Researcher: The target is the sporulation protein YabP from Bacillota, or possibly one domain of it: MEDKIIQILSLENRERLNITGVEKVDNFNDEVVILSTNKGKLTIKGINLTINKLNVDEGKITTNGQINSLIYTENNKEKVGLIKKLFR

The starting nanobody, numbered sequentially along its chain, is: QVQLVESGGGLVQAGGSLKVSCAASGRTSSISVMAWFRQAPGKEREFVSGIFRGGYPVYADSVKGRFTISRDNTKNTVSLQMDSLKPEDTAVYYCAAVIGDDRLSARFSKYAYWGQGTQVTVSS

Folding the sequences together gives this model.
């Protein structure tokens, strides 16, 4: 069977964040980066944020700046469907 | 070493559409990121949209869903399709580029190469 794409987050010195599995940059300014990823929506907050795209095939993005928070909010489609059933 | 020239600005009514384009010349193979900034009277230049060499687009929150950036590396052009225009979009639109550094920034001070700008005016 084909292996699932595994998302890796690597944060160095709270200054450089490498992320795989990124599908889309939803929002960007120098204080907020919001990404759609294979593991949900990821909100990155910080100061002087920039974006590099390192590897298109892996959806790899590097965010540089002072990283203050990382928050996942959305789940993959299967988990979201289950949650909707519970709250109907 | 790199020259940028914008075109396509003009006057349009609110709710309308306009496309601005930026042509790069010179050492264009060195360009990594191209971006659009805009400057309204009395304000600083603000980030609108950027695009990596591979065509991956990024948008400021204020234009997301209304503006579309695209890039043609064979013609060395970047375009910004602006739909559902509002009077608040009135500004001089500037094309900017980064050489060698594949880093997109929302800060205008991080860009070394700029065009002269094209005026976009949205009337009510």

How does it sit?

Modeller: The structures and changes in binding described here are all computed predictions, not measurements. The nanobody lies against the target's strands around F28 and I51. From CDR2, F52 covers target I51, N52 and K53, while Y56 and V58 meet target V25. From CDR3, L104 rests on target F28, R103 lies by T50, and R107 reaches D30 and N48. Framework F47 and K64 touch target F28 and D26, respectively.

Researcher: What do D102N and R107S in CDR3 do?

Modeller: The pair ranks level with the parent, the best design so far, which stays. Binder D102 only grazes the target, whereas N102 hydrogen-bonds to the backbone of target K53. S107 gives up arginine's salt bridge to target D30 and hydrogen bond to N48. These effects may cancel, or both may be minor.

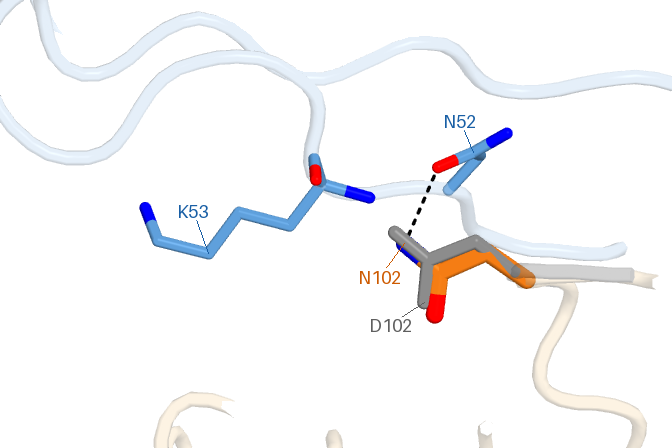
D102N beside target N52 and K53, with the old side chain gray, the new one orange and target residues blue. The close-ups each come from a single predicted structure, whose polar contacts are dashed; the text follows the consensus of the predictions, so the two can differ.

Researcher: What about L104T, also in CDR3?

Modeller: That is a predicted loss. The parent's leucine lies against target F28 and forms a backbone-to-backbone hydrogen bond with I51. The variant cannot be placed reliably, but a shorter, polar side chain plausibly covers the aromatic ring less well.

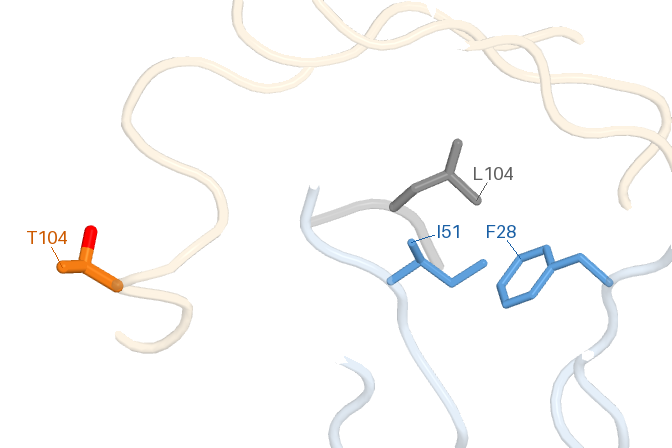
L104T, laid onto the parent's pose, with target F28 and I51.

Researcher: And V58W in CDR2 together with R103K in CDR3?

Modeller: They score below the parent. Binder V58 fits against target V25 and F28, and R103 against T50, N52 and N64. The new arrangement is uncertain. Tryptophan may be too bulky for valine's place, though this round cannot assign blame.

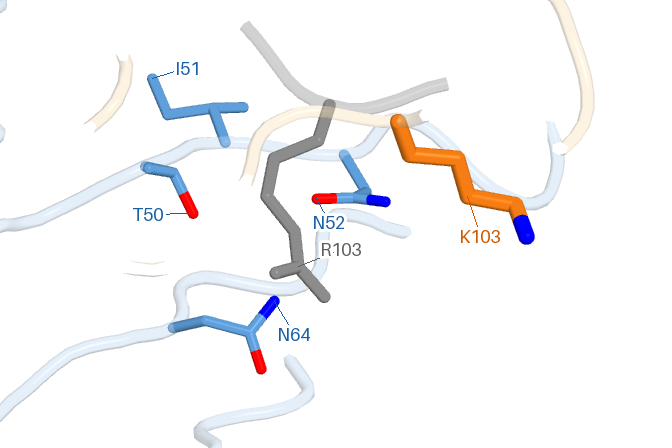
R103K, laid onto the parent's pose, with target T50, I51, N52 and N64.

Researcher: How does F52L in CDR2 fare?

Modeller: The ranking holds steady, so phenylalanine stays. Leucine covers the same target residues, I51, N52 and K53, suggesting that a sizeable hydrophobic side chain can serve without a ring.

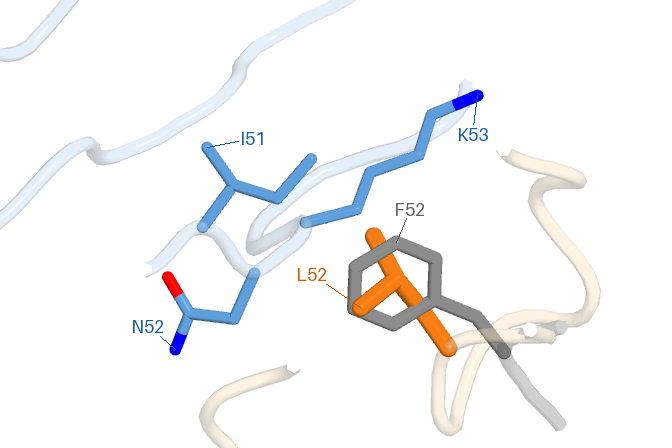
F52L with target I51, N52 and K53.

Researcher: What happens with L104V?

Modeller: It ranks worse, and its placement is unclear. Valine is hydrophobic, so polarity alone cannot explain the losses here. Like threonine, it is short and branches near the backbone. I infer that leucine's reach or shape suits target F28 and the backbone pairing with I51.

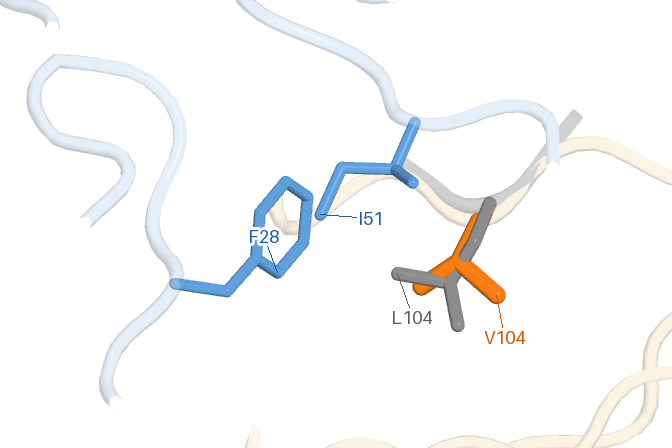
L104V with target F28 and I51.

Researcher: Suppose CDR2 takes F52S and P57L.

Modeller: The predictions show a loss, with no dependable pose. Serine removes most of the side chain covering target I51 through K53. Binder P57 has no lasting target contact, but proline may shape the loop, so either replacement could be responsible.

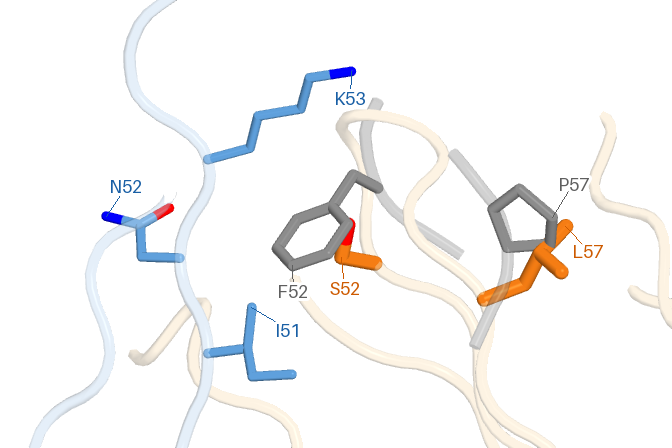
F52S and P57L with target I51, N52 and K53.

Researcher: What comes of Y56Q with R103F?

Modeller: They score about even with the parent and are not kept. Binder Y56 hydrogen-bonds to the backbone of target K24 and V25 and touches K53 and I61, while R103 lies along T50 and N52. The variant's geometry is too uncertain to say what replaces those contacts.

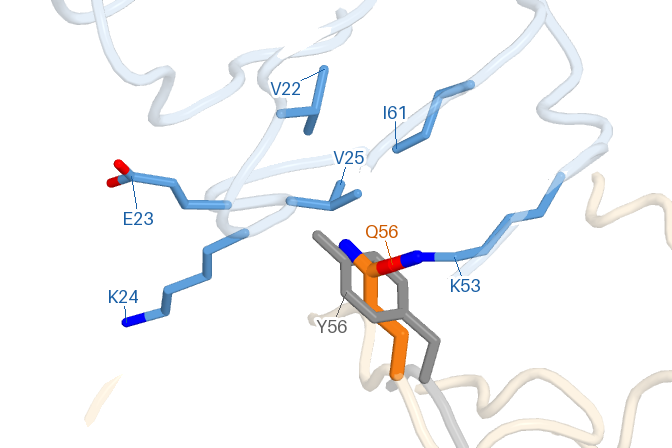
Y56Q with target V22, E23, K24, V25, K53 and I61.

Researcher: And F52N by itself?

Modeller: This ranks below the parent, without a trustworthy placement. Asparagine is near leucine in size but polar, which suggests that the surface around target I51 prefers a hydrophobic partner.

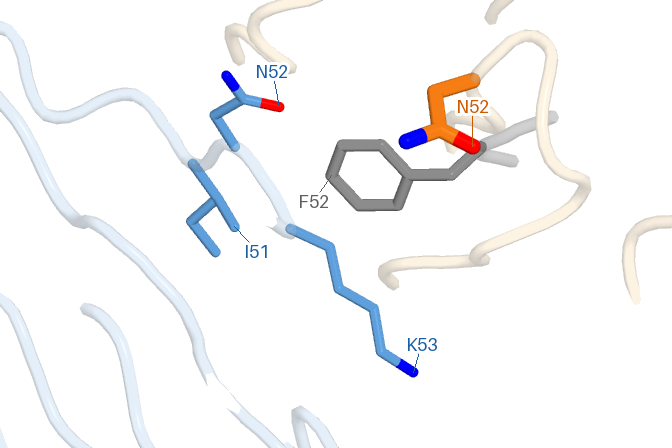
Binder F52N with target I51, N52 and K53.

Researcher: Where does R103S land?

Modeller: Roughly alongside the parent, which stays. Serine only brushes target T50, I51 and N52, while framework D61 picks up target N27. Arginine's long side chain appears dispensable.

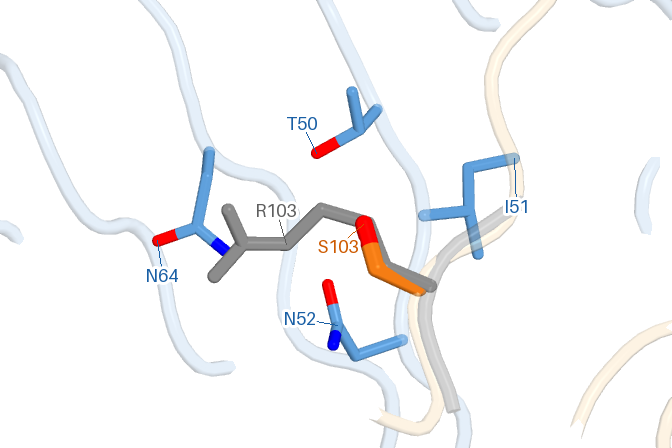
R103S with target T50, I51, N52 and N64.

Researcher: What does D101N in CDR3 do?

Modeller: It makes no appreciable difference to the ranking and is left out. Neither side chain keeps a contact with the target, so this charge seems to matter little.

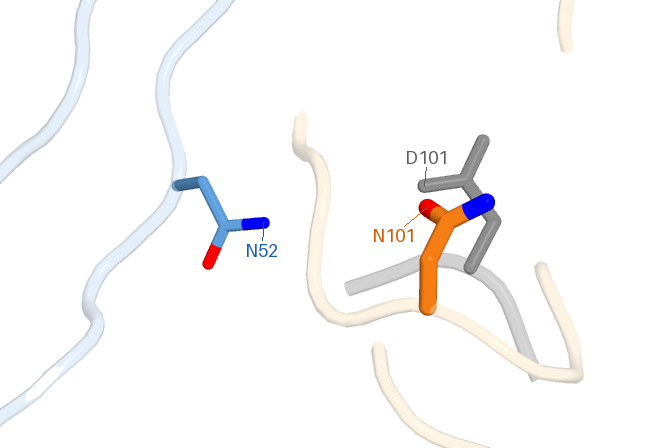
D101N with target N52.

Researcher: How about D102E and S105T, both in CDR3?

Modeller: It is a near tie, and the parent remains. Binder E102 skims target I51 through K53, as aspartate does. T105 settles against target T50, which serine only grazes, and binder D61 meets target N27. However, binder R107 loses its salt bridge to target D30, possibly offsetting those additions.

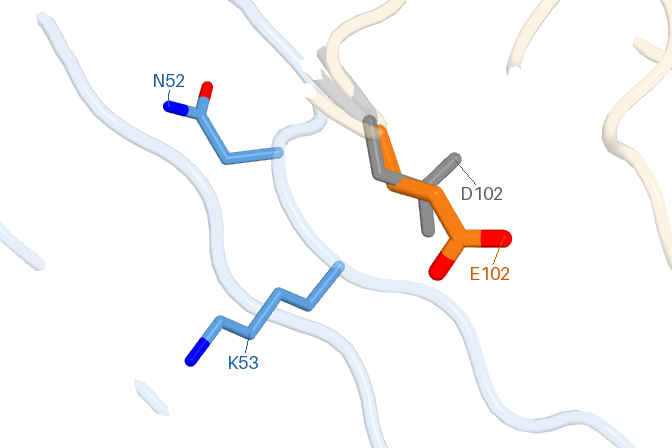
D102E with target N52 and K53.

Researcher: What is the result of Y56E?

Modeller: A predicted gain, making it the new parent. Glutamate gives up tyrosine's hydrogen bonds to the target backbone and lies against target K53 and V56. Its negative charge may suit the lysine, although no salt bridge is evident. Binder D61 also meets target N27, but it does so in rounds with no gain too.

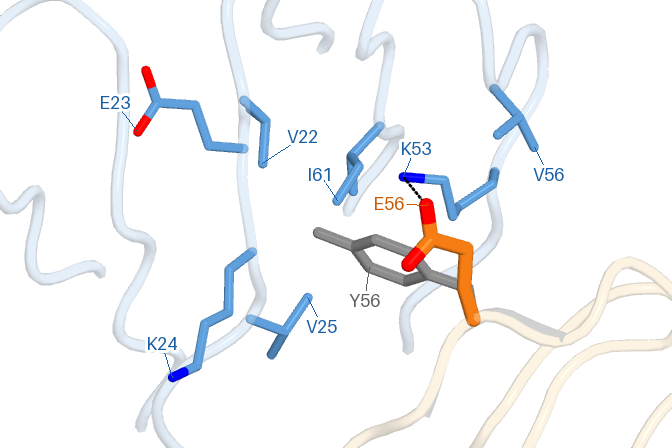
Binder Y56E with target V22, E23, K24, V25, K53, V56 and I61.

Researcher: What does S105Y do to that parent?

Modeller: It scores below it. Binder S105 sits lightly by target F28 and T50. A large ring might crowd that space, but the variant's pose is too doubtful to confirm this.

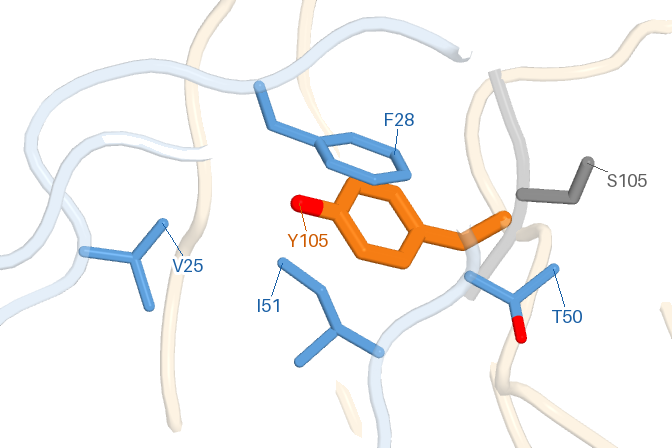
S105Y, laid onto the parent's pose, with target V25, F28, T50 and I51.

Researcher: And Y59L in CDR2?

Modeller: The rank is essentially unchanged, so tyrosine stays. It only skirts target D26, N27 and F28, and leucine is similarly peripheral, which probably explains the indifference.

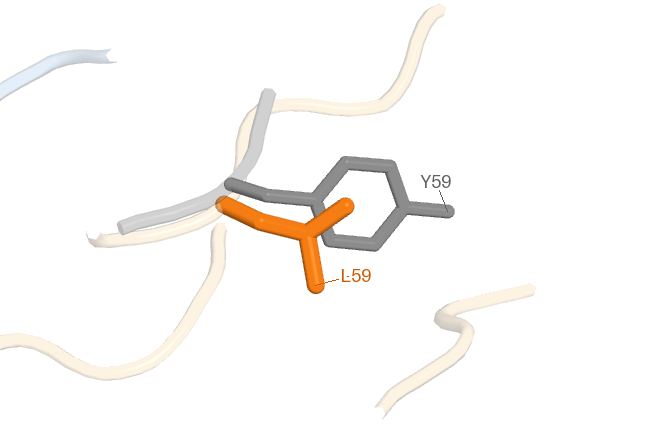
Y59L, with no target residue close enough to be drawn.

Researcher: What about D102E alone?

Modeller: It ranks better and joins Y56E in the parent. The longer acid still only grazes target N52 and K53, so its own contacts do not explain the gain. Elsewhere, binder F52 and E56 both reach target L54, while E56 leaves target K53 and R107 eases away from N48. A shift toward L54 may be what helps. The earlier tie included S105T and lacked Y56E, so context could matter.

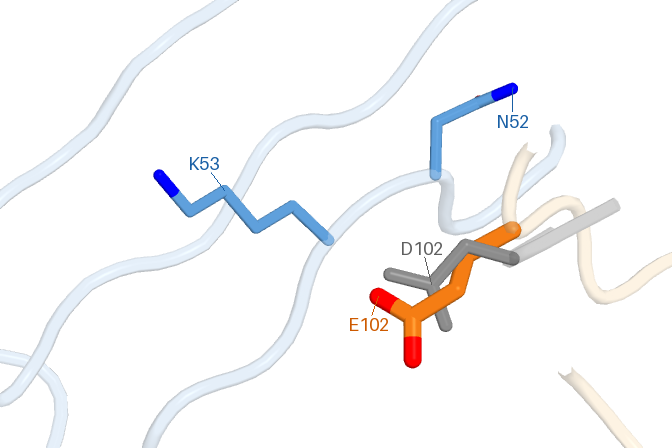
D102E with target N52 and K53.

Researcher: How do S105D and S109E in CDR3 compare?

Modeller: Together they score above the parent, and both are carried forward. Binder D105 sits more firmly against target T50 than serine does, while position 109 has no lasting target contact before or after. Binder R107 returns to target N48 but loses its salt bridge with D30. Neither replacement can be credited alone, and the contacts leave the gain partly unexplained.

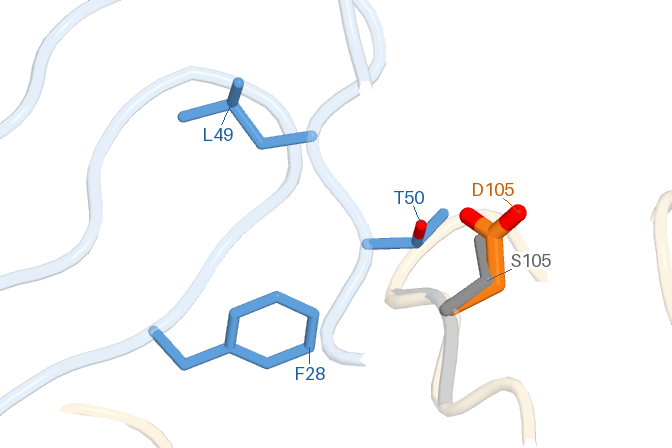
S105D with target F28, L49 and T50.

Researcher: And V58I?

Modeller: It ranks much the same, so valine stays. Isoleucine keeps valine's contacts with target V25, F28 and I51 and adds L54. This hydrophobic patch seems to accept the extra carbon without rewarding it.

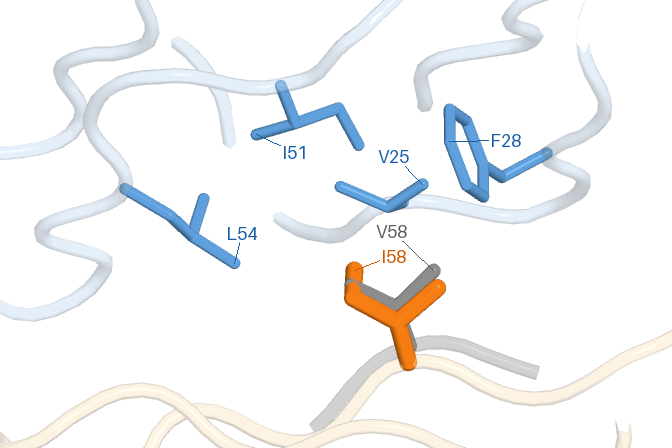
V58I with target V25, F28, I51 and L54.

Researcher: Which design is best overall?

Modeller: The one carrying Y56E, D102E, S105D and S109E. It ranks far better than the start, with moderate confidence in its predicted interface. Its sequence is: QVQLVESGGGLVQAGGSLKVSCAASGRTSSISVMAWFRQAPGKEREFVSGIFRGGEPVYADSVKGRFTISRDNTKNTVSLQMDSLKPEDTAVYYCAAVIGDERLDARFEKYAYWGQGTQVTVSS

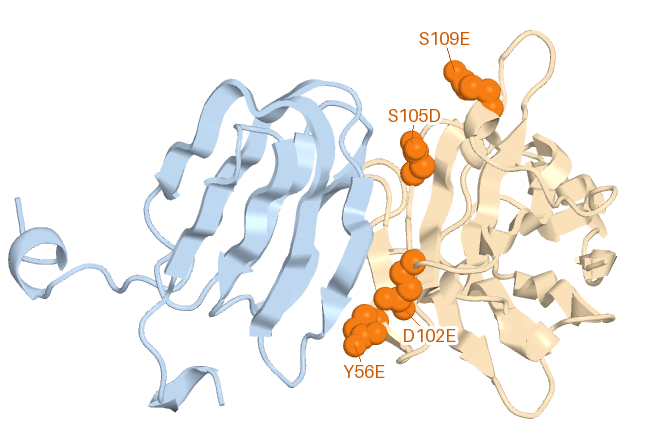
The final complex, with the target pale blue, the binder pale orange and side chains that differ from the start as orange spheres.

Researcher: So what does this target want from a binder?

Modeller: The predictions favor hydrophobic cover for target V25, F28, I51 and L54, supplied by binder F47, F52, V58 and L104. They prefer leucine at 104, where the backbone also pairs with target I51. Phenylalanine or leucine suits 52, and valine or isoleucine suits 58.

Around that core, they favor glutamate at binder 56 and, alongside it, at 102, plus D105 and E109 as a pair. Binder D61, K64 and R107 hydrogen-bond to target N27, D26 and N48, respectively, though none is tested alone. Arginine at 103 and the salt bridge to target D30 both look optional.

The predictions argue against short, branched side chains at binder 104, asparagine at 52 and tyrosine at 105. Serine at 52 and tryptophan at 58 are also suspect, but each appears only with another replacement.